# Binding a strand and a helix on Coxiella 8-oxo-dGTP diphosphatase

How does one small protein satisfy two kinds of chemistry at once? This site on 8-oxo-dGTP diphosphatase from Coxiella sets a β-strand, whose backbone calls for hydrogen-bond partners, beside a helix that mixes greasy and polar side chains. A binder must cover the nonpolar surface while compensating any polar group it takes away from water.

Nothing here is measured: every structure and outcome is a computed prediction.

The target sequence: MSRKIKLVSVAVGIIINPQNEVLVSLRPKQAIQGNLWEFPGGKIEVFEDSYQALCRELKEEVDLTVIAAEAIMKVQHCYDDYEVTLEAWRVIKFKGEARGLEGQRIRWMPIENISELPFLEANQVIINYLQQDIITQ

The starting binder, 81 residues long: MSFNERLILALIRLAKGNNYSPEDAKNLYLGFRISEDGKHVIFIIEVELRKGGRTSRNRVELILPRDSQKAKDFAEAVRAQ

In silico complex, binder last:
């Protein structure tokens, strides 16, 4: 029996520079939830796993080559006939200098100041993790 | 605000935005498992959110190296529950 559940899986990268700033990207005005900031990433395609999607999206969107990354969080939202999964990766090591290759605005944002940005709600739990270290406080 | 309250609020904010209250969250589950390779502890937070007659099941997995201080701190917080 086929199930009517649609599954959308997304991989995002958490990239922090030596100045403790995280890379964020502005969604285009015309996009669904446009003009909100998000962590760079995208849909995991059928031919790849989450890590492969992370590497591909970061190279395509922000011109960064991932050398090492660790999965830190998986978030799932299950509705009647729809499931969304977000997989967050802490990028430990990368090469290149970030720039918006798809015309999007990008920014290095001090982690303590992320809450000043209008941010995609799906990414909020990641922000909470980064800002408060909710496990160690 | 206690550790558990912070986790619940983070889940609520993730699922429904900042205008949700703890009253919208039901059936909280806190648990953990060890990854198949034995190298990570995966802490699990599940909550059922109800708003406007709609129900969704929301799940967060925090993936931590098994011997990391964060894994130890989280396990302690879960046990203090």
């Amino acid at each position: 029996m086929s199930r009517k559940i649609k599954l959308v899986s997304v991989a995002v990268g958490i990239i922090i520079n030596p100045q403790n700033e995280v890379l964020v990207s502005l969604r285009p005005k015309q996009a669904i939830q446009g003009n909100l900031w998000e962590f760079p990433g995208g849909k995991i395609e059928v031919f790849e796993d989450s890590y492969q999607a992370l590497c591909r999206e970061l190279k395509e969107e922000v011109d960064l080559t991932v050398i090492a990354a660790e999965a830190i969080m998986k978030v799932q939202h299950c509705y009647d006939d729809y499931e969304v999964t977000l997989e967050a990766w802490r990028v430990i090591k990368f090469k290149g200098e970030a720039r918006g290759l798809e015309g999007q605005r990008i920014r290095w944002m001090p982690i303590e100041n992320i809450s000043e940005l209008p941010f995609l709600e799906a990414n909020q739990v990641i922000i909470n993790y980064l800002q408060q270290d909710i496990i160690t406080q | 605000m206690s550790f558990n309250e912070r986790l619940i609020l983070a889940l609520i904010r993730l699922a429904k935005g900042n205008n949700y209250s703890p009253e919208d969250a039901k059936n909280l589950y806190l648990g953990f498992r060890i990854s198949e390779d034995g190298k990570h502890v995966i802490f699990i937070i599940e909550v059922e959110l109800r708003k406007g007659g709609r129900t969704s099941r929301n799940r967060v997995e925090l993936i931590l190296p098994r011997d990391s201080q964060k894994a130890k701190d989280f396990a302690e917080a879960v046990r203090a529950q």

In each round, a script mutates the best design so far, which we call the parent sequence. Residues belong to the binder unless marked as the target's.

## Round 1: Leu62→Ile

Rank Leu62→Ile against the parent sequence: which binds more strongly?

Prediction: Neither; they look equivalent. On the binder's third strand, leucine rests against target Met73, whereas isoleucine meets target Tyr129. One hydrophobic contact seems to pay for the other, and we keep leucine.

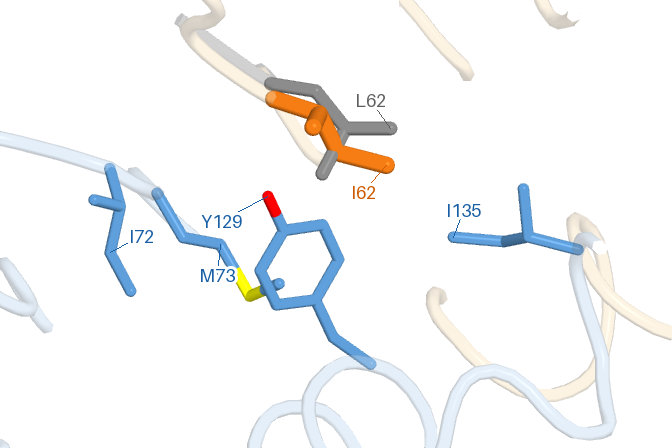
Leu62→Ile, with the old side chain gray, the new one orange, and target Ile72, Met73, Tyr129 and Ile135 blue. Each close-up shows one of several predicted models, with close polar atoms joined by dashes; the description keeps to bonds found in a majority of the models.

## Round 2: Leu64→Phe and Asp73→Glu

How would you rate Leu64→Phe with Asp73→Glu for binding?

Prediction: Neutral, most likely. On the third strand, phenylalanine packs against target Tyr129, which leucine only grazes. Glu73, in the second helix, gains a faint touch on target Ile135, but Val60 leaves target Met73, perhaps cancelling the gains. Neither mutation stays.

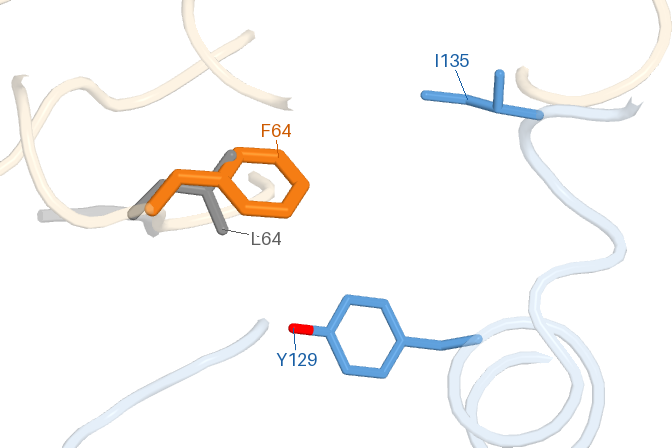
Leu64→Phe beside target Tyr129 and Ile135.

## Round 3: Leu14→Gln, Arg57→Met and Lys70→Leu

Relative to the parent sequence, would Leu14→Gln, Arg57→Met and Lys70→Leu raise or lower binding?

Prediction: Neither; binding is likely unchanged. The binder shifts, and position 14 in the first helix trades target Val125 for target Ala122 and a hydrogen bond to target His77. Met57 keeps the backbone bond to target Cys78, while Leu70 cannot make lysine's hydrogen bond to target Tyr129. Despite further new contacts along the first helix, the parent stands.

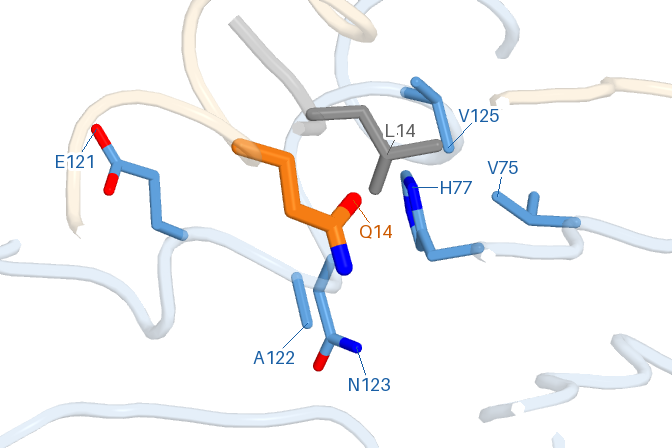
Leu14→Gln among target residues including His77, Ala122 and Val125.

## Round 4: Val60→Met

What's Val60→Met likely to do to binding?

Prediction: Likely nothing. Both side chains reach from the third strand to target Met73 and Val75. Methionine's extra length finds no new partner, and valine remains.

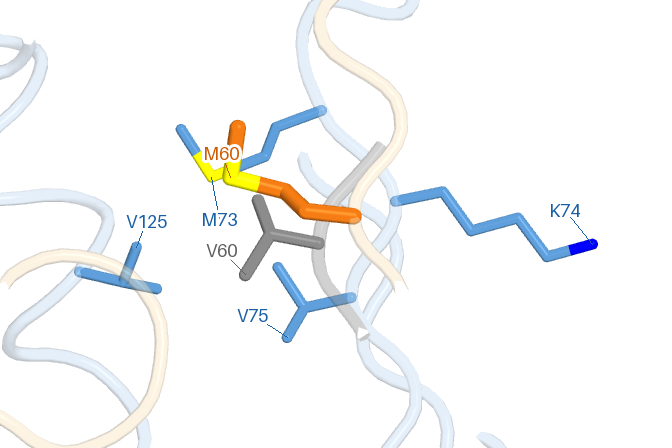
Val60→Met with target Met73, Lys74, Val75 and Val125.

## Round 5: Phe3→Met, Arg6→Ser and Leu64→Trp

Which binds more strongly, the parent sequence or a variant with Phe3→Met, Arg6→Ser and Leu64→Trp?

Prediction: They look equivalent. Position 3 has no lasting contact either way, and serine loses arginine's light touch on target Gln132 and Gln137. Tryptophan turns a glancing contact with target Tyr129 into a hydrogen bond, which may merely replace one with water. We keep none of them.

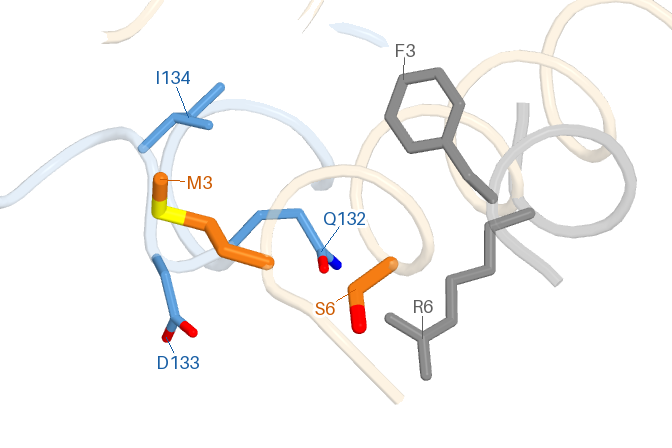
Phe3→Met and Arg6→Ser near target Gln132, Asp133 and Ile134, with the old binder laid onto the new pose.

## Round 6: Phe3→Leu

How does Phe3→Leu rate as a change to binding?

Prediction: Neutral, most likely. In this pose, neither side chain at the start of the first helix steadily engages the target, so there seems little to gain or lose. Phenylalanine stays.

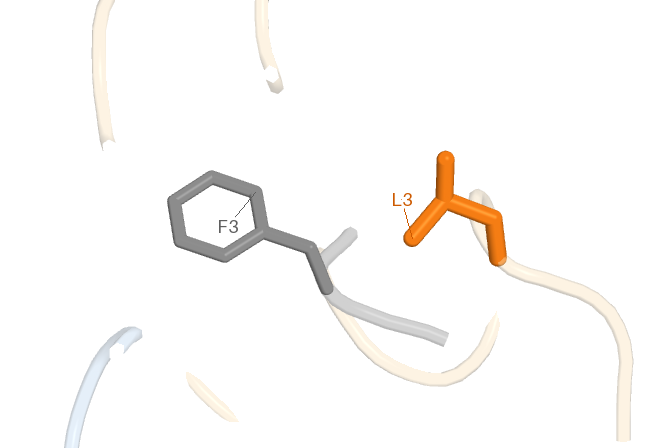
Phe3→Leu, with the old binder overlaid on the new pose and no target residue close enough to draw.

## Round 7: Ala15→Asn and Ser56→Ala

Would you expect Ala15→Asn with Ser56→Ala to raise or lower binding?

Prediction: Raise it, most likely. Where Ala15 only brushes target His77, asparagine's amide forms a hydrogen bond, and Asn58 loses its own bond to that histidine. Ala56, like serine, lies against target Tyr79.

The binder also shifts: Phe3 settles onto target Tyr129 and Gln132, Arg6 gains a backbone hydrogen bond to target Asn128, and Leu14 leaves target Val125. We cannot credit either mutation alone, and both enter the parent sequence.

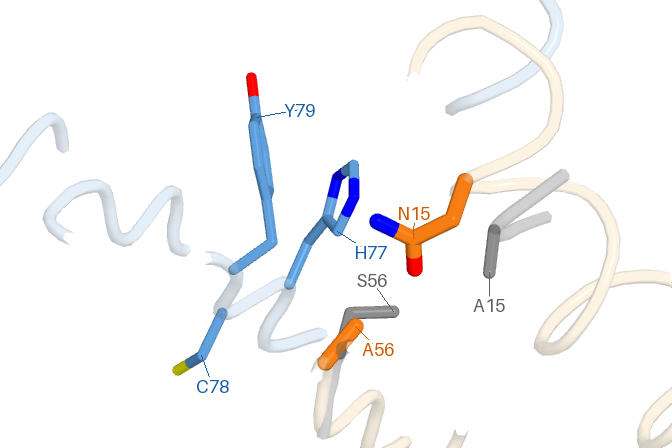
Ser56→Ala and Ala15→Asn with target His77, Cys78 and Tyr79.

## Round 8: Lys16→Ala

What is Lys16→Ala likely to do to binding?

Prediction: Likely diminish it. This first-helix lysine has no steady partner, and alanine only skims target Glu121, so local contacts explain little. Elsewhere, Asn58 regains target His77, but Val60 loses target Val125 and Lys70 loses target Tyr129, suggesting an indirect cost. The parent is unchanged.

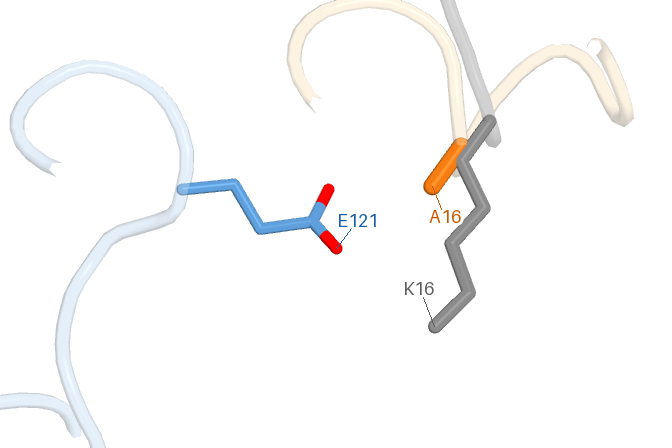
Lys16→Ala near target Glu121.

## Round 9: Tyr29→Lys

Rank Tyr29→Lys against the parent sequence: which is stronger?

Prediction: Neither; they appear matched. Position 29, on the first strand, holds no steady contact as either residue. Lys70 loses its hydrogen bond to target Tyr129, hinting that this bond is dispensable. We continue with tyrosine.

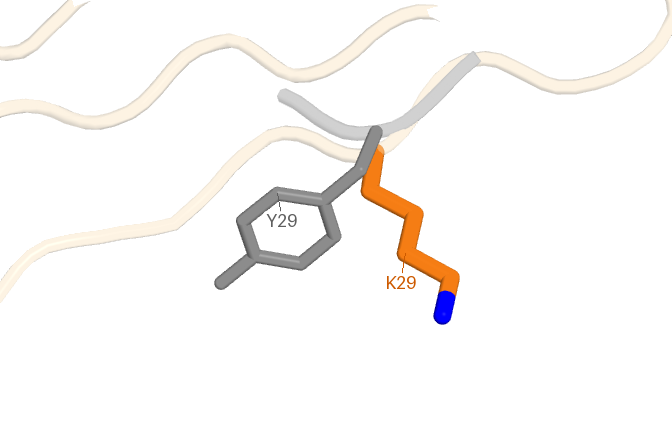
Tyr29→Lys, with no target residue within drawing range.

## Round 10: Leu64→Met

How would you rate Leu64→Met for binding?

Prediction: Neutral, most likely. Methionine gives up leucine's packing against target Tyr129, but nearby Leu62 takes up contact with that ring and plausibly compensates. Leu64 is retained.

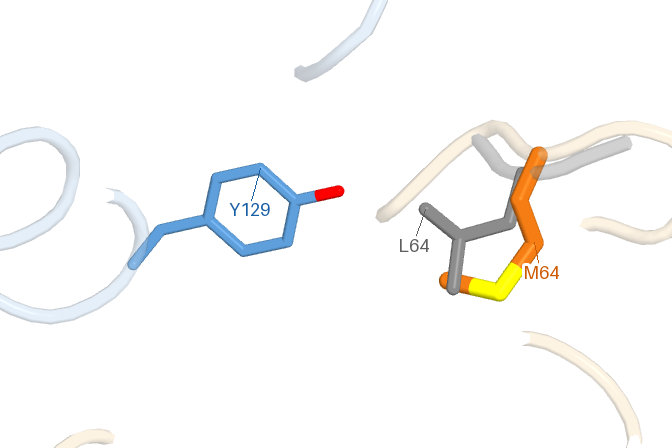
Leu64→Met with target Tyr129.

## Round 11: Leu14→Arg

Relative to the parent sequence, should Leu14→Arg raise or lower binding?

Prediction: Lower it sharply, most likely. Leucine sits against target His77 and Ala122; arginine instead forms a salt bridge with target Glu121. The binder moves, gaining contacts through Leu7, Ala10 and Leu11 but losing those of Phe3 and Arg6. A charge pair competing with water may be poor payment for the lost packing. Leucine stays.

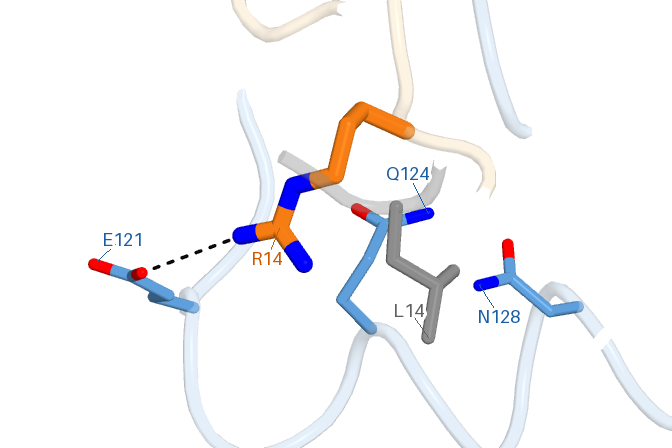
Leu14→Arg with target Glu121, Gln124 and Asn128, the old binder superimposed on the new pose.

## Round 12: Phe74→Met

What's Phe74→Met likely to do to binding?

Prediction: Likely enhance it. Neither residue at this second-helix position steadily touches the target in this pose, and Lys70 loses its hydrogen bond to target Tyr129. The contacts do not explain the gain. Met74 joins the parent sequence.

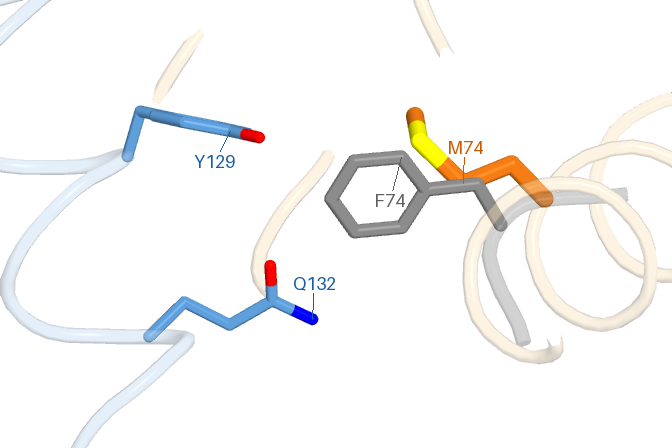
Phe74→Met with target Tyr129 and Gln132.

## Round 13: Lys16→Ala, Tyr29→Lys and Met74→Phe

Set Lys16→Ala, Tyr29→Lys and Met74→Phe against the parent sequence: which design binds more strongly?

Prediction: The parent, by a wide margin. Position 16 still grazes target Glu121, and position 29 still lacks a partner. Phe74 reaches target Ile135 and Asn58 bonds to target His77, but Phe3 and Arg6 lose their hold on the target helix. The result fits rounds 8 and 12, though we cannot apportion the loss. We discard the variant.

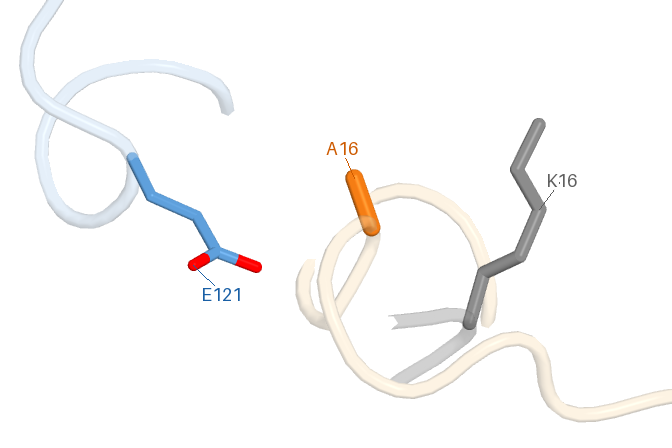
Lys16→Ala and target Glu121, with the old binder laid onto the new pose.

## Round 14: Leu14→Ile, Tyr20→Ile and Arg59→Trp

How do Leu14→Ile, Tyr20→Ile and Arg59→Trp rate together?

Prediction: Very harmful, most likely. Ile14 keeps target His77 but loses target Ala122, loop position 20 stays out of contact, and Trp59 preserves both backbone bond and packing with target Gln76. Arg13 and Asn58 gain contacts, while Val60 parts from target Met73 and Val125. Looser hydrophobic packing may be the cost, and nothing carries forward.

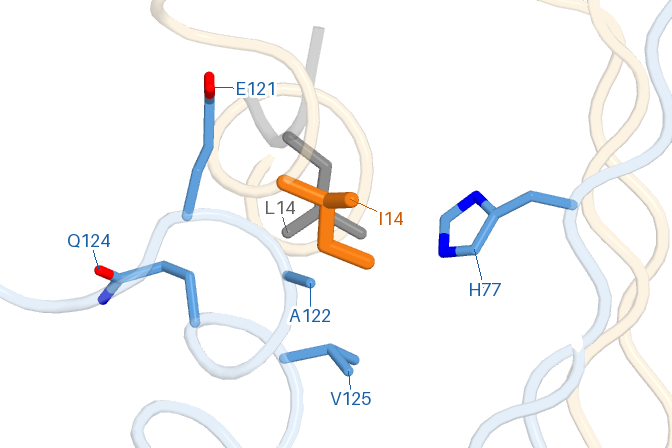
Leu14→Ile near target His77, Ala122 and Val125, the old binder overlaid on the new pose.

## Round 15: Arg54→Ala and Arg59→His

Would Arg54→Ala with Arg59→His be expected to raise or lower binding?

Prediction: Lower it greatly, most likely. Both lie on the third strand. Alanine removes a salt bridge to target Asp80, and histidine keeps the backbone bond to target Gln76 without the packing of arginine's long chain. Phe3 and Arg6 also disengage, and new contacts from Leu14 and Met74 apparently cannot compensate. Both arginines remain.

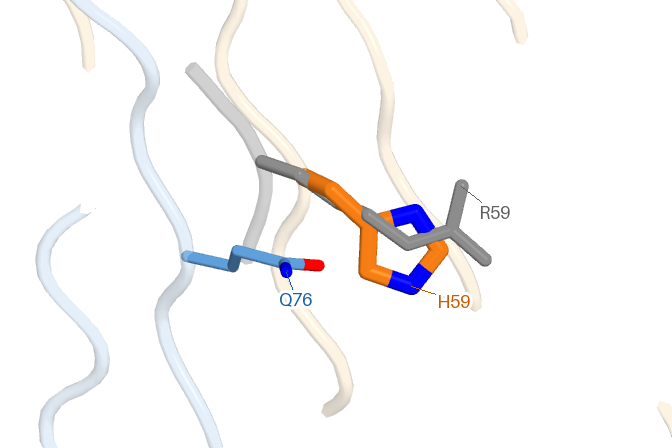
Arg59→His beside target Gln76.

## Round 16: Phe3→Ala and Arg59→Met

What are Phe3→Ala and Arg59→Met likely to do to binding?

Prediction: Likely diminish it severely. Ala3 still meets target Gln132 but no longer reaches target Tyr129. Met59 keeps arginine's contacts with target Gln76, and Asn58 regains target His77. The missing ring, the missing charge or both could be responsible. The parent stands.

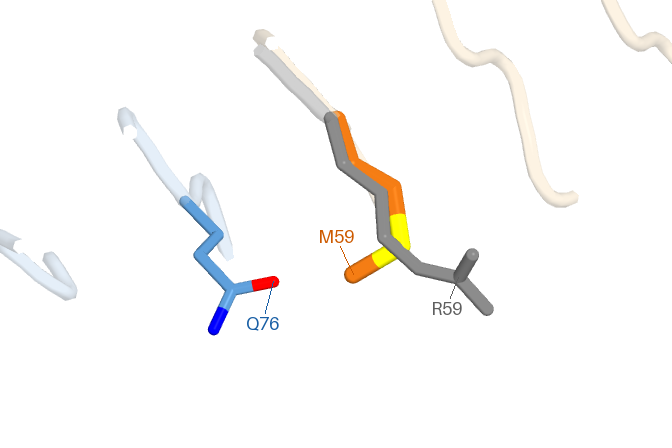
Arg59→Met beside target Gln76.

## Round 17: Ile63→Pro

Rank Ile63→Pro against the parent sequence: which binds more strongly?

Prediction: The parent appears stronger. Ile63 covers target Ala71 and Ile72 and pairs with the latter's backbone; proline retains only the packing against target Ile72. Lacking an amide hydrogen and fitting poorly in strands, proline probably frays this end of the pairing. Isoleucine stays.

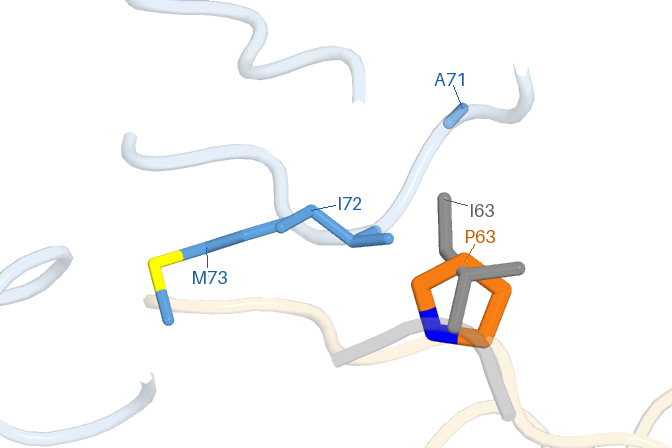
Ile63→Pro with target Ala71, Ile72 and Met73.

## Round 18: Asn15→Ala, Lys16→Ala and Tyr29→Lys

How would you rate Asn15→Ala, Lys16→Ala and Tyr29→Lys together?

Prediction: Beneficial, most likely. Ala15 gives up the hydrogen bond to target His77 and just grazes target Val125. Ala16 loses a faint touch on target Glu121, and position 29 remains unengaged. As the binder shifts, Phe3 and Arg6 let go, Ala10 gains a backbone hydrogen bond to target Gln132, and Leu14 nestles against target Met73 and Val125.

Why does Ala16 fare differently than in rounds 8 and 13? Both of those variants retain Asn15, so removing its bond may free the helix to seat Leu14 better, although no variant isolates this. All three mutations enter the parent sequence.

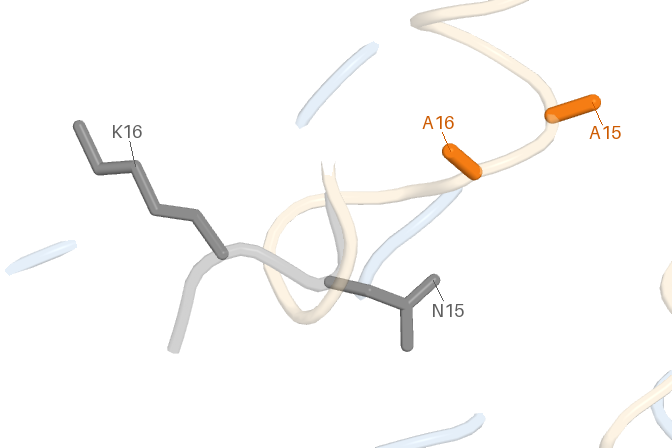
Asn15→Ala and Lys16→Ala, with the old binder laid onto the new pose and no target residue near enough to draw.

## Round 19: Lys70→Met

Relative to the parent sequence, would Lys70→Met raise or lower binding?

Prediction: Neither, most likely. From the second helix, lysine lies against target Ile134 and Ile135 and hydrogen-bonds to their backbone, while methionine only brushes them. These contacts near the target's chain end apparently add little. We keep lysine.

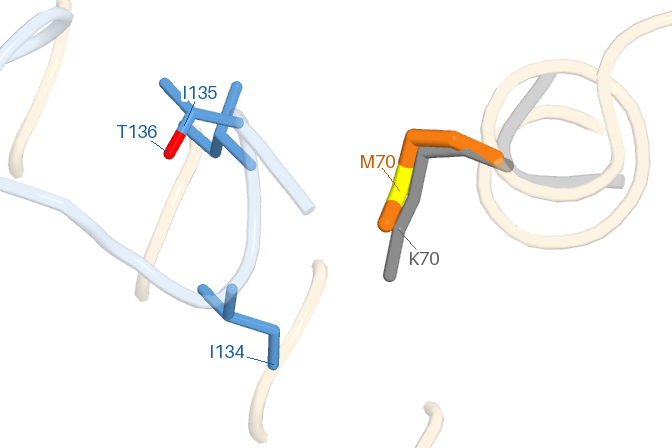
Lys70→Met with target Ile134, Ile135 and Thr136.

## What does this target want?

The best design is that of round 18, predicted to bind far better than the start. Its net mutations are Lys16→Ala, Tyr29→Lys, Ser56→Ala and Phe74→Met.

The final sequence: MSFNERLILALIRLAAGNNYSPEDAKNLKLGFRISEDGKHVIFIIEVELRKGGRTARNRVELILPRDSQKAKDMAEAVRAQ

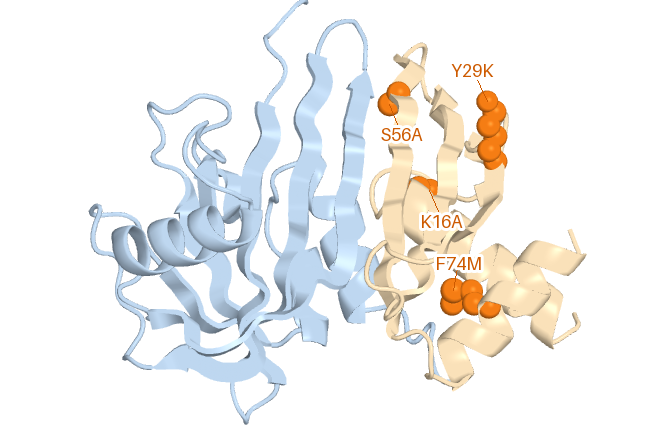
The whole final complex, with the target pale blue, the binder pale orange, and side chains that differ from the start as orange spheres.

First, the predictions favor a paired strand. Arg57, Arg59, Glu61 and Ile63 bond backbone to backbone with target Cys78, Gln76, Lys74 and Ile72, respectively. Between them, polar Asn58 bonds to target His77, while hydrophobic residues at 60 and 62 cover target Met73, Val125 and Tyr129; both positions accept a similar side chain in the starting design. Arg54 supplies a positive charge, paired in the final model with target Glu121.

Second, they favor leucine at 14, seated against target Met73, Val125, Asn128 and Tyr129. Around it, the backbone bond from Ala10 and loop residues Asn18 and Asn19 engage the target helix's glutamines and asparagine. Small alanines at 15 and 16 accompany this pose, and methionine is preferred at 74 for reasons the contacts leave open.

Finally, the predictions argue against proline at 63, arginine at 14, and Ala16 alongside Asn15. They also urge caution in replacing Arg54 or Arg59, although those losses always involve other mutations. Above all, they favor judging a new hydrogen bond or salt bridge by what happens to the packing across the whole interface.